Interviewer: Let's open with the two molecules. The target is the sulfur carrier protein ThiS from Burkholderiales, and the binder is an antibody Fv, a heavy-chain and a light-chain variable domain, each numbered sequentially.
Target sequence: MKQITVNGEPRDVAEGTTLAQLVEALGQAPQALATAVNGEFIARDARATVHLAEGDAVFTFQPITGG
Starting antibody: VH: QVQLVQSGAELKKPGSSVKVSCKASGYIISKHIINWVKQAPGQGLEWIGRIFAAIGVIHYNQDFKDKATLTVDKSTNTAYMELSSLRSEDTAVYYCARIRGLGIADWGQGTLVTVSS VL: DIQMTQSPSTLSASVGDRVTITCKASENVGTSLSWYQQKPGKAPKLLIYGNKKLDTGVPSRFSGSGSGTDFTLTISSLQPDDFATYYCGQANQTSTTFGQGTKVEVK

Folding the sequences together gives this model.
Amino acid sequence: MKQITVNGEPRDVAEGTTLAQLVEALGQAPQALATAVNGEFIARDARATVHLAEGDAVFTFQPITGG
Amino acid sequence: QVQLVQSGAELKKPGSSVKVSCKASGYIISKHIINWVKQAPGQGLEWIGRIFAAIGVIHYNQDFKDKATLTVDKSTNTAYMELSSLRSEDTAVYYCARIRGLGIADWGQGTLVTVSS
Amino acid sequence: DIQMTQSPSTLSASVGDRVTITCKASENVGTSLSWYQQKPGKAPKLLIYGNKKLDTGVPSRFSGSGSGTDFTLTISSLQPDDFATYYCGQANQTSTTFGQGTKVEVK
Repeated sequence: MKQITVNGEPRDVAEGTTLAQLVEALGQAPQALATAVNGEFIARDARATVHLAEGDAVFTFQPITGG
Repeated sequence: QVQLVQSGAELKKPGSSVKVSCKASGYIISKHIINWVKQAPGQGLEWIGRIFAAIGVIHYNQDFKDKATLTVDKSTNTAYMELSSLRSEDTAVYYCARIRGLGIADWGQGTLVTVSS
Repeated sequence: DIQMTQSPSTLSASVGDRVTITCKASENVGTSLSWYQQKPGKAPKLLIYGNKKLDTGVPSRFSGSGSGTDFTLTISSLQPDDFATYYCGQANQTSTTFGQGTKVEVK
């Protein structure tokens, strides 16, 4: 298990977890989120290529308020 | 080489405004979170706000929401902070800086703004 | 708002001393704490992020420990280059907060 943060809160993820898998596990629609890893914007179509490492900081943003 | 270069020192009168620039080289500034930090003479670090231009998100310290305006010009790869209605308490060095991980890693050299009558 | 309180405010030390600086958060910040070094006339320099990870080029005599609300920066054997002011800081989704700073000066 690796420990990351999501929006500043600790979270454990399995070895080899991608950003795409993390977003799915958060239970929100992938297209409704914008994401950054370690301060850098990661586009939705690139999330599957980003492997999370120990200590990574993930931020999510909802650019449109759910209606 | 990755760096942030800020505009030069400013001497201002009370009631005026100032716009401090922060130009990135070695990366696309709008794809990164850029923080602005105030340090008054002899004082600690005070966070002003941050801008994440790629997604149009700006967060302000509540104490600065009526003082500072953060923008990014993507065509010149430059972040800006404008301070309005300057007062003597606004005299400080102002830094821009990029987040790397959970830390603020790449700091500009600072811009001294002096407000005096 | 999260408040970060550092102690001590000033610390006198000699080369070779073990130096410990503490930082307390008003609420749980997990492992999102960073440490910064600043020398007069210079921009702050990131030393440690994610509570314990050394930034590139930072000497191994620096270490971070703690989690949740209580954090410590340790310099195992103080060197002449280490006389400076140190800040802790944390970032969450919407804000960043710094401690008030700890000045490490020559005894």
How does the starting design sit on the target?

Designer: Its predicted placement is unsettled, so I can't assign dependable contacts to any of its residues. Everything here, structures and outcomes alike, is computed; nobody has measured binding in an assay. Each mutant is compared with the parent sequence, meaning the best design so far.

Interviewer: Take the heavy-chain mutation I99S, in CDR-H3. What does it do?

Designer: It is predicted to destabilize the complex, so the parent sequence stays. Neither I99 nor S99 has a dependable pose, so the contacts can't explain the loss. All that is certain is the chemistry: a greasy side chain gives way to a small polar one.

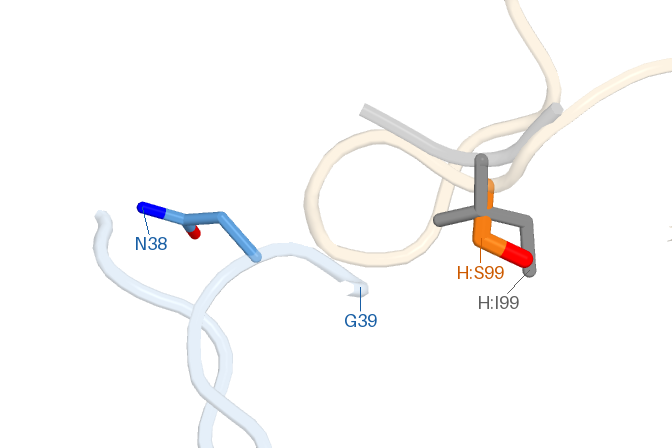
Heavy-chain I99S beside target residues N38 and G39, with the old side chain gray, the new one orange and the target blue. Throughout, dashed lines are the polar contacts of just the one model drawn; the description keeps to bonds found in a majority of the models.

Interviewer: Now two light-chain mutations together: G30Y in CDR-L1 and K53R in CDR-L2.

Designer: The pair is predicted to stabilize the complex by a large margin, and it becomes the parent sequence. The interface now has a settled pose. Y30 rests against the target's E9 and P10, while R53 lies against E54 and G55 and forms a salt bridge with E54. Tyrosine brings an aromatic surface where glycine has no side chain, and arginine's positive charge suits acidic E54. Lysine is positive too, though, and the mutations arrive together, so the gain can't be divided between them.

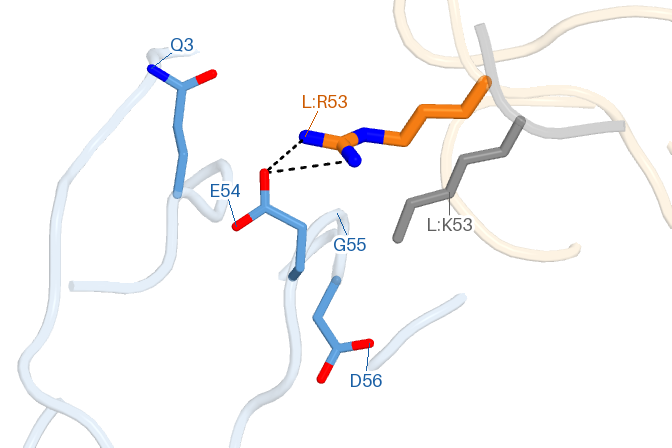
Light-chain K53R, with target residues Q3, E54, G55 and D56.

Interviewer: Back to CDR-H3, with heavy-chain G101Y.

Designer: A predicted gain, and Y101 joins the parent sequence. Before the change, the backbone of G101 already hydrogen-bonds with the backbone of the target's N38. Y101 keeps that bond and adds side-chain contact with the same residue. The likely benefit is that extra surface, which glycine can't supply.

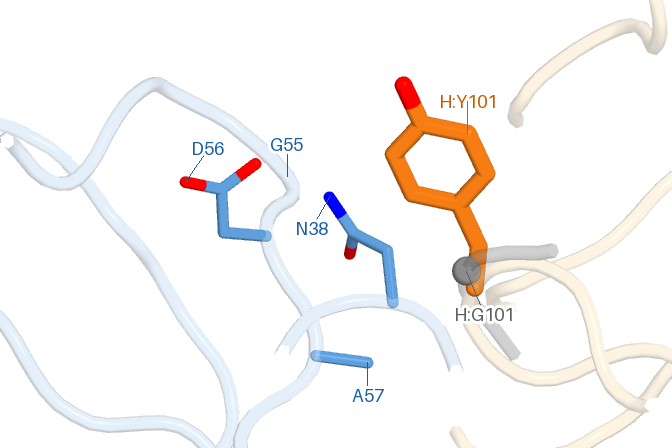
Heavy-chain G101Y, near target residues N38, G55, D56 and A57.

Interviewer: Next, a heavy-chain pair: H32L in CDR-H1 and I55R in CDR-H2.

Designer: This mutant shows a large predicted loss and is set aside. In the parent sequence, H32 sits against the target's E40, and I55 nestles among A34, F41 and F61. With both changed, neither position keeps a dependable pose. Placing a charged arginine against such a greasy patch probably hurts, but H32L changes at the same time, so the blame remains shared.

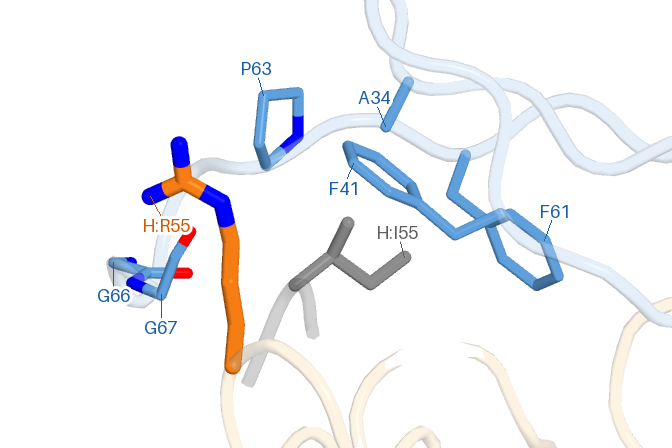
Heavy-chain I55R laid onto the parent's pose, with target residues A34, F41, F61, P63, G66 and G67.

Interviewer: What about heavy-chain H32Q by itself?

Designer: It is predicted to leave the complex about as stable as before, and the parent sequence is kept. Q32 makes only slight contact with G39 and E40, less than H32 has with E40. Meanwhile the neighboring heavy-chain K31 settles against the target's F41, which may offset the difference. Glutamine, like histidine, is polar, so the swap is a mild one.

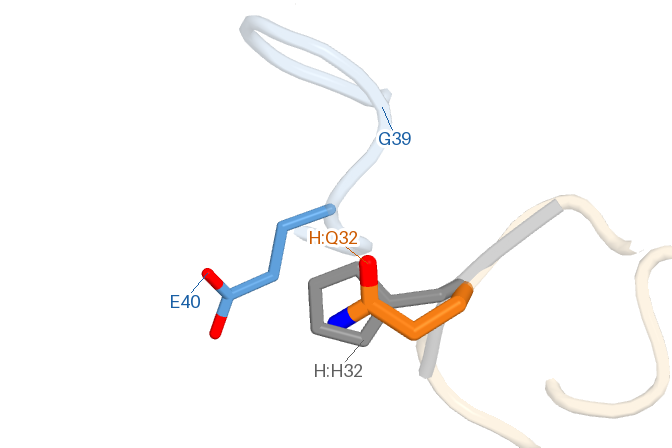
Heavy-chain H32Q, with target residues G39 and E40.

Interviewer: Position 99 again, this time heavy-chain I99N.

Designer: A large predicted loss, so I99 stays. In the parent sequence, this isoleucine presses against the target's G39; N99 only grazes N38 and G39. The damage spreads: heavy-chain Y101 loses its backbone hydrogen bond with N38, light-chain S32 loses its side-chain bond to the backbone of G8, and light-chain Q93 drops its contact with F59. Asparagine's polar side chain is probably a poor substitute for isoleucine's greasy one.

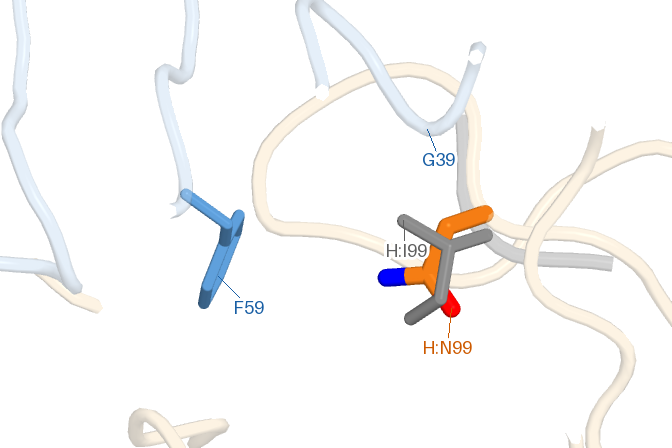
Heavy-chain I99N, with target residues G39 and F59.

Interviewer: Then two heavy-chain mutations at once, A54S in CDR-H2 and I99H in CDR-H3.

Designer: Together they are predicted to destabilize the complex strongly, and the parent sequence stands. S54 still lies against F41, just as A54 does. H99, however, has only light contact with N38, G39 and F59, and Y101's backbone bond with N38 disappears again. The contacts point toward I99H as the costlier change, since histidine is more polar than isoleucine, but the pair doesn't prove it.

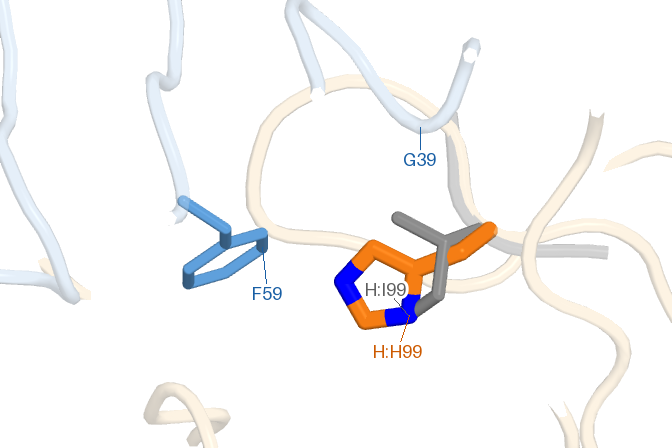
Heavy-chain I99H, with target residues G39 and F59.

Interviewer: Another heavy-chain pair, both in CDR-H1: K31R and H32Q.

Designer: No real change is predicted, and neither mutation is adopted. K31 and R31 share a backbone hydrogen bond with F41. R31 adds a side-chain bond to F41's backbone and lies against that residue, while Q32 again touches G39 and E40 only lightly. The new contacts at 31 may simply balance the weaker ones at 32.

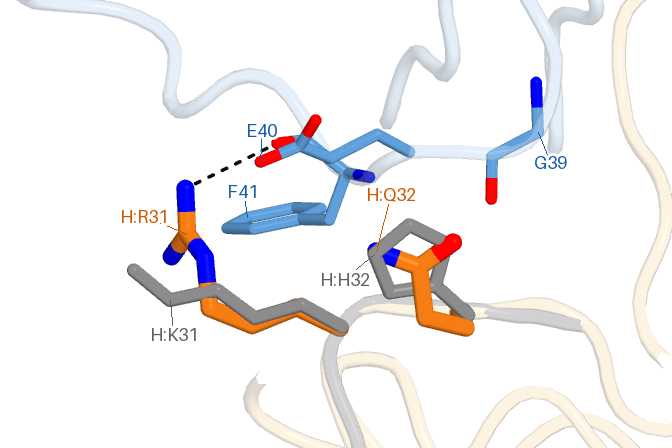
Heavy-chain K31R and H32Q, with target residues G39, E40 and F41.

Interviewer: How does the heavy-chain pair F52H and Y101W fare, one in CDR-H2 and one in CDR-H3?

Designer: Badly: a large predicted loss, with the parent sequence unchanged. F52 covers A36, F41 and F61; H52 keeps F41 and F61 but gives up A36. W101 stays against N38 and hydrogen-bonds to it, yet the backbone-to-backbone bond made by Y101 is gone, as is light-chain Q93's contact with F59. Histidine's smaller, more polar ring may suit this greasy surface less well, but this mutant can't separate the two effects.

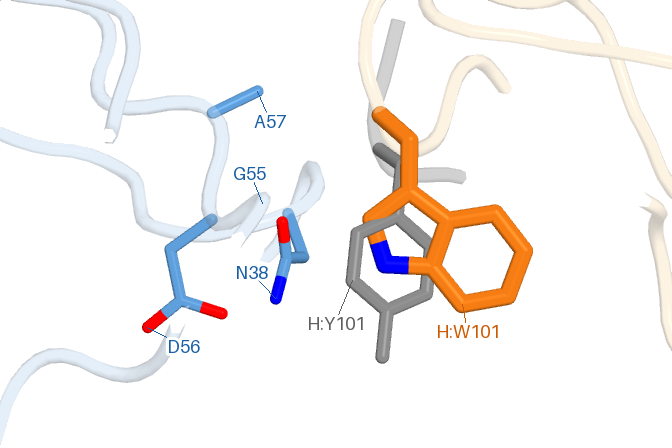
Heavy-chain Y101W, with target residues N38, G55, D56 and A57.

Interviewer: And heavy-chain F52W with I99A?

Designer: Again, the predicted loss is large, and the parent sequence holds. F52's contacts with A36, F41 and F61 and I99's contact with G39 give way to an arrangement with no dependable pose at either position. Tryptophan is bulkier than phenylalanine, and alanine smaller than isoleucine, so a poorer fit is plausible at both places. Which matters more is unresolved.

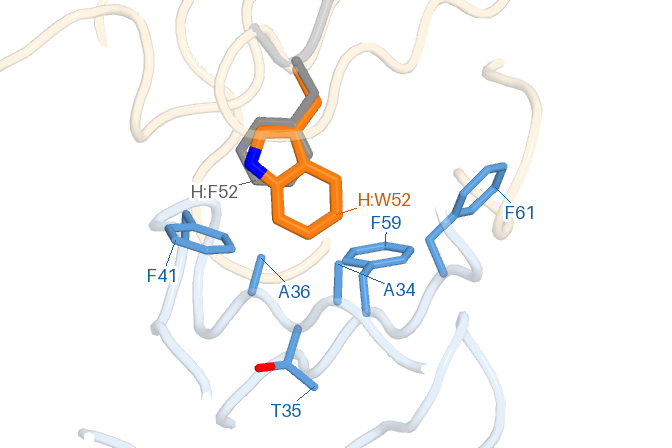
Heavy-chain F52W, with target residues A34, T35, A36, F41, F59 and F61.

Interviewer: Here is a small one: heavy-chain A54G, in CDR-H2.

Designer: It is predicted to destabilize the complex strongly, so A54 remains. Alanine's little side chain rests against F41, and G54 has no lasting contact with the target. Elsewhere, I99 leaves G39, Y101 loses its backbone bond with N38, and light-chain Q93 leaves F59. Losing the methyl group, and perhaps gaining glycine's flexibility, may loosen the fit.

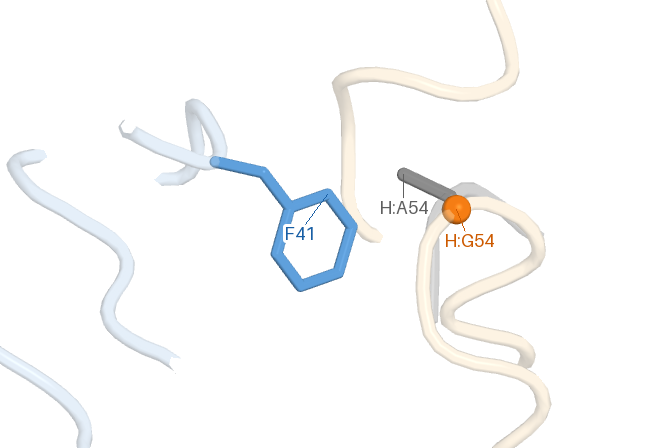
Heavy-chain A54G, with target residue F41.

Interviewer: Heavy-chain Y101M puts a different side chain on CDR-H3.

Designer: That is a predicted loss, and Y101 is retained. M101 still lies against N38, but the backbone hydrogen bond there is missing. Nearby, I99 moves its contact from G39 to F59. Methionine is greasy but not aromatic, so side-chain contact with N38 alone doesn't seem to replace what tyrosine provides.

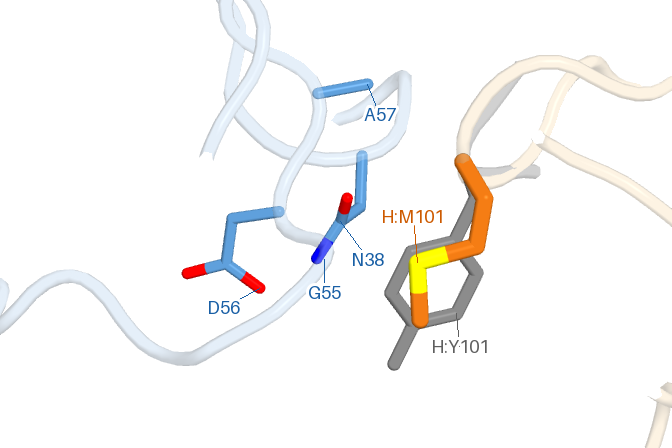
Heavy-chain Y101M, with target residues N38, G55, D56 and A57.

Interviewer: What happens with heavy-chain F52H on its own?

Designer: The predicted loss is large, and the parent sequence keeps F52. This mutant shows that F52H is harmful without any help from Y101W. H52 holds on to F41 but not A36 or F61. Heavy-chain V57 picks up F61, while I99 loses G39. The likely reason is that histidine is smaller and more polar than phenylalanine, a weak match for greasy neighbors.

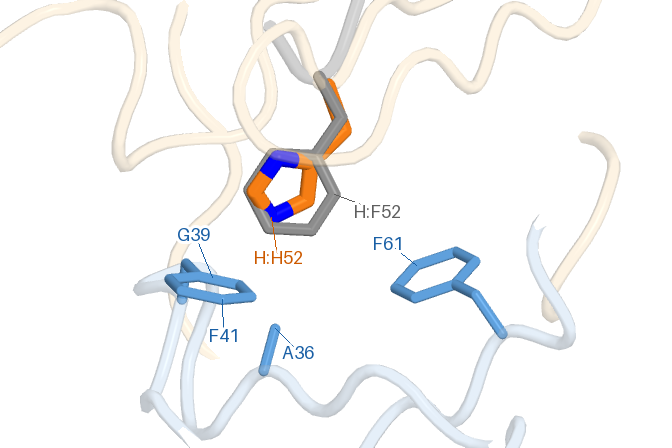
Heavy-chain F52H, with target residues A36, G39, F41 and F61.

Interviewer: Over to the light-chain, and T31L in CDR-L1.

Designer: It is predicted to stabilize the complex, and L31 enters the parent sequence. T31 has only faint contact with T5, G8 and P10. L31 sits firmly against T5 and P10, and its backbone hydrogen-bonds with that of G8. Light-chain S32 gives up its own bond to G8's backbone, but the exchange still comes out ahead, probably because leucine offers more greasy surface.

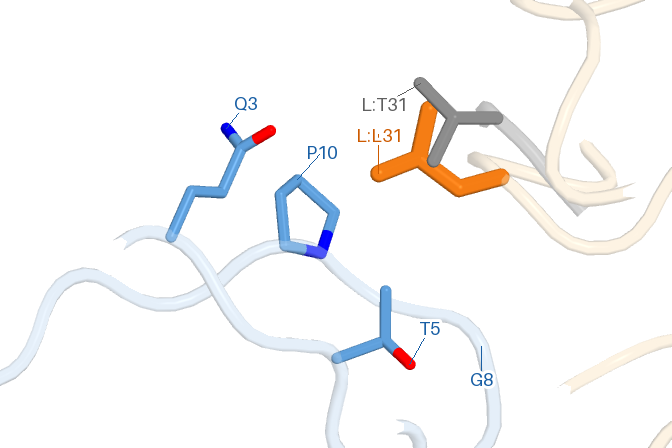
Light-chain T31L, with target residues Q3, T5, G8 and P10.

Interviewer: Next door is light-chain Y30T.

Designer: A predicted loss; Y30 stays. The tyrosine lies against E9 and P10. T30 keeps E9, and its side chain hydrogen-bonds to E9 and to the backbone of G8, but contact with P10 goes. Heavy-chain H32 also loses its side-chain bond to G39's backbone. Tyrosine's larger aromatic surface seems worth more here than threonine's new polar bonds.

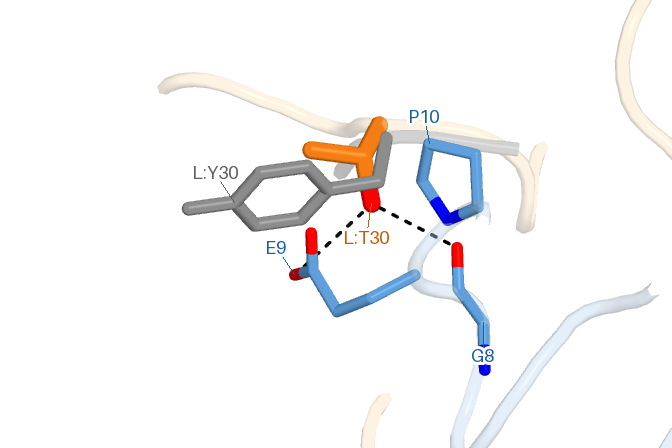
Light-chain Y30T, with target residues G8, E9 and P10.

Interviewer: And heavy-chain G56L, in CDR-H2?

Designer: The prediction is essentially level, so G56 is kept. Glycine only brushes the target's I64, and L56 finds no lasting contact at all. A larger greasy side chain evidently isn't enough when it has no steady partner.

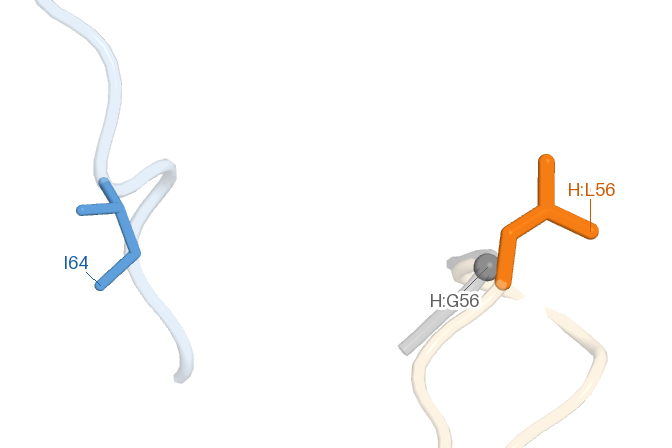
Heavy-chain G56L, with target residue I64.

Interviewer: Which sequence do we end up with?

Designer: The best is the parent sequence carrying light-chain Y30, L31 and R53 and heavy-chain Y101. It has a settled predicted interface and a large predicted gain over the start.
Final antibody: VH: QVQLVQSGAELKKPGSSVKVSCKASGYIISKHIINWVKQAPGQGLEWIGRIFAAIGVIHYNQDFKDKATLTVDKSTNTAYMELSSLRSEDTAVYYCARIRYLGIADWGQGTLVTVSS VL: DIQMTQSPSTLSASVGDRVTITCKASENVYLSLSWYQQKPGKAPKLLIYGNKRLDTGVPSRFSGSGSGTDFTLTISSLQPDDFATYYCGQANQTSTTFGQGTKVEVK

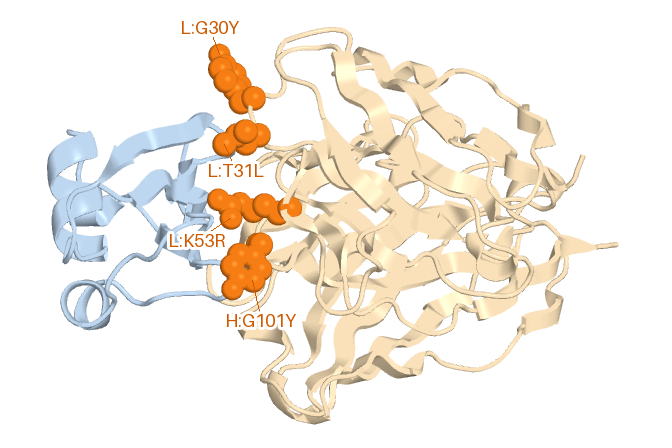
The whole final complex, with the target pale blue, the binder pale orange and the side chains that differ from the start shown as orange spheres.

Interviewer: So what does this target want from a binder?

Designer: The predictions favor a greasy heavy-chain surface over the target's A34, A36, F41 and F61. F52 is the clearest case, since histidine alone is costly there; tryptophan is tested only alongside I99A. A54 should keep its small side chain: glycine is poor, and serine is unresolved. I55 fits the same patch, though the warning against arginine comes from a pair.

In CDR-H3, keep I99, because serine and asparagine each lose alone, and histidine and alanine lose in pairs. Y101 beats glycine and methionine beside N38, while tryptophan is untested alone. L102 reaches T5, A57 and F59 but is never varied.

On the light-chain, Y30 outperforms threonine near E9 and P10, and L31 outperforms threonine against T5 and P10. A positive charge at 53 suits E54, although arginine's own contribution is never isolated. Heavy-chain 32 accepts glutamine, and 56 gains nothing from leucine. Above all, avoid polar replacements at heavy-chain 52 and 99, and don't assume that a new hydrogen bond repays lost surface contact.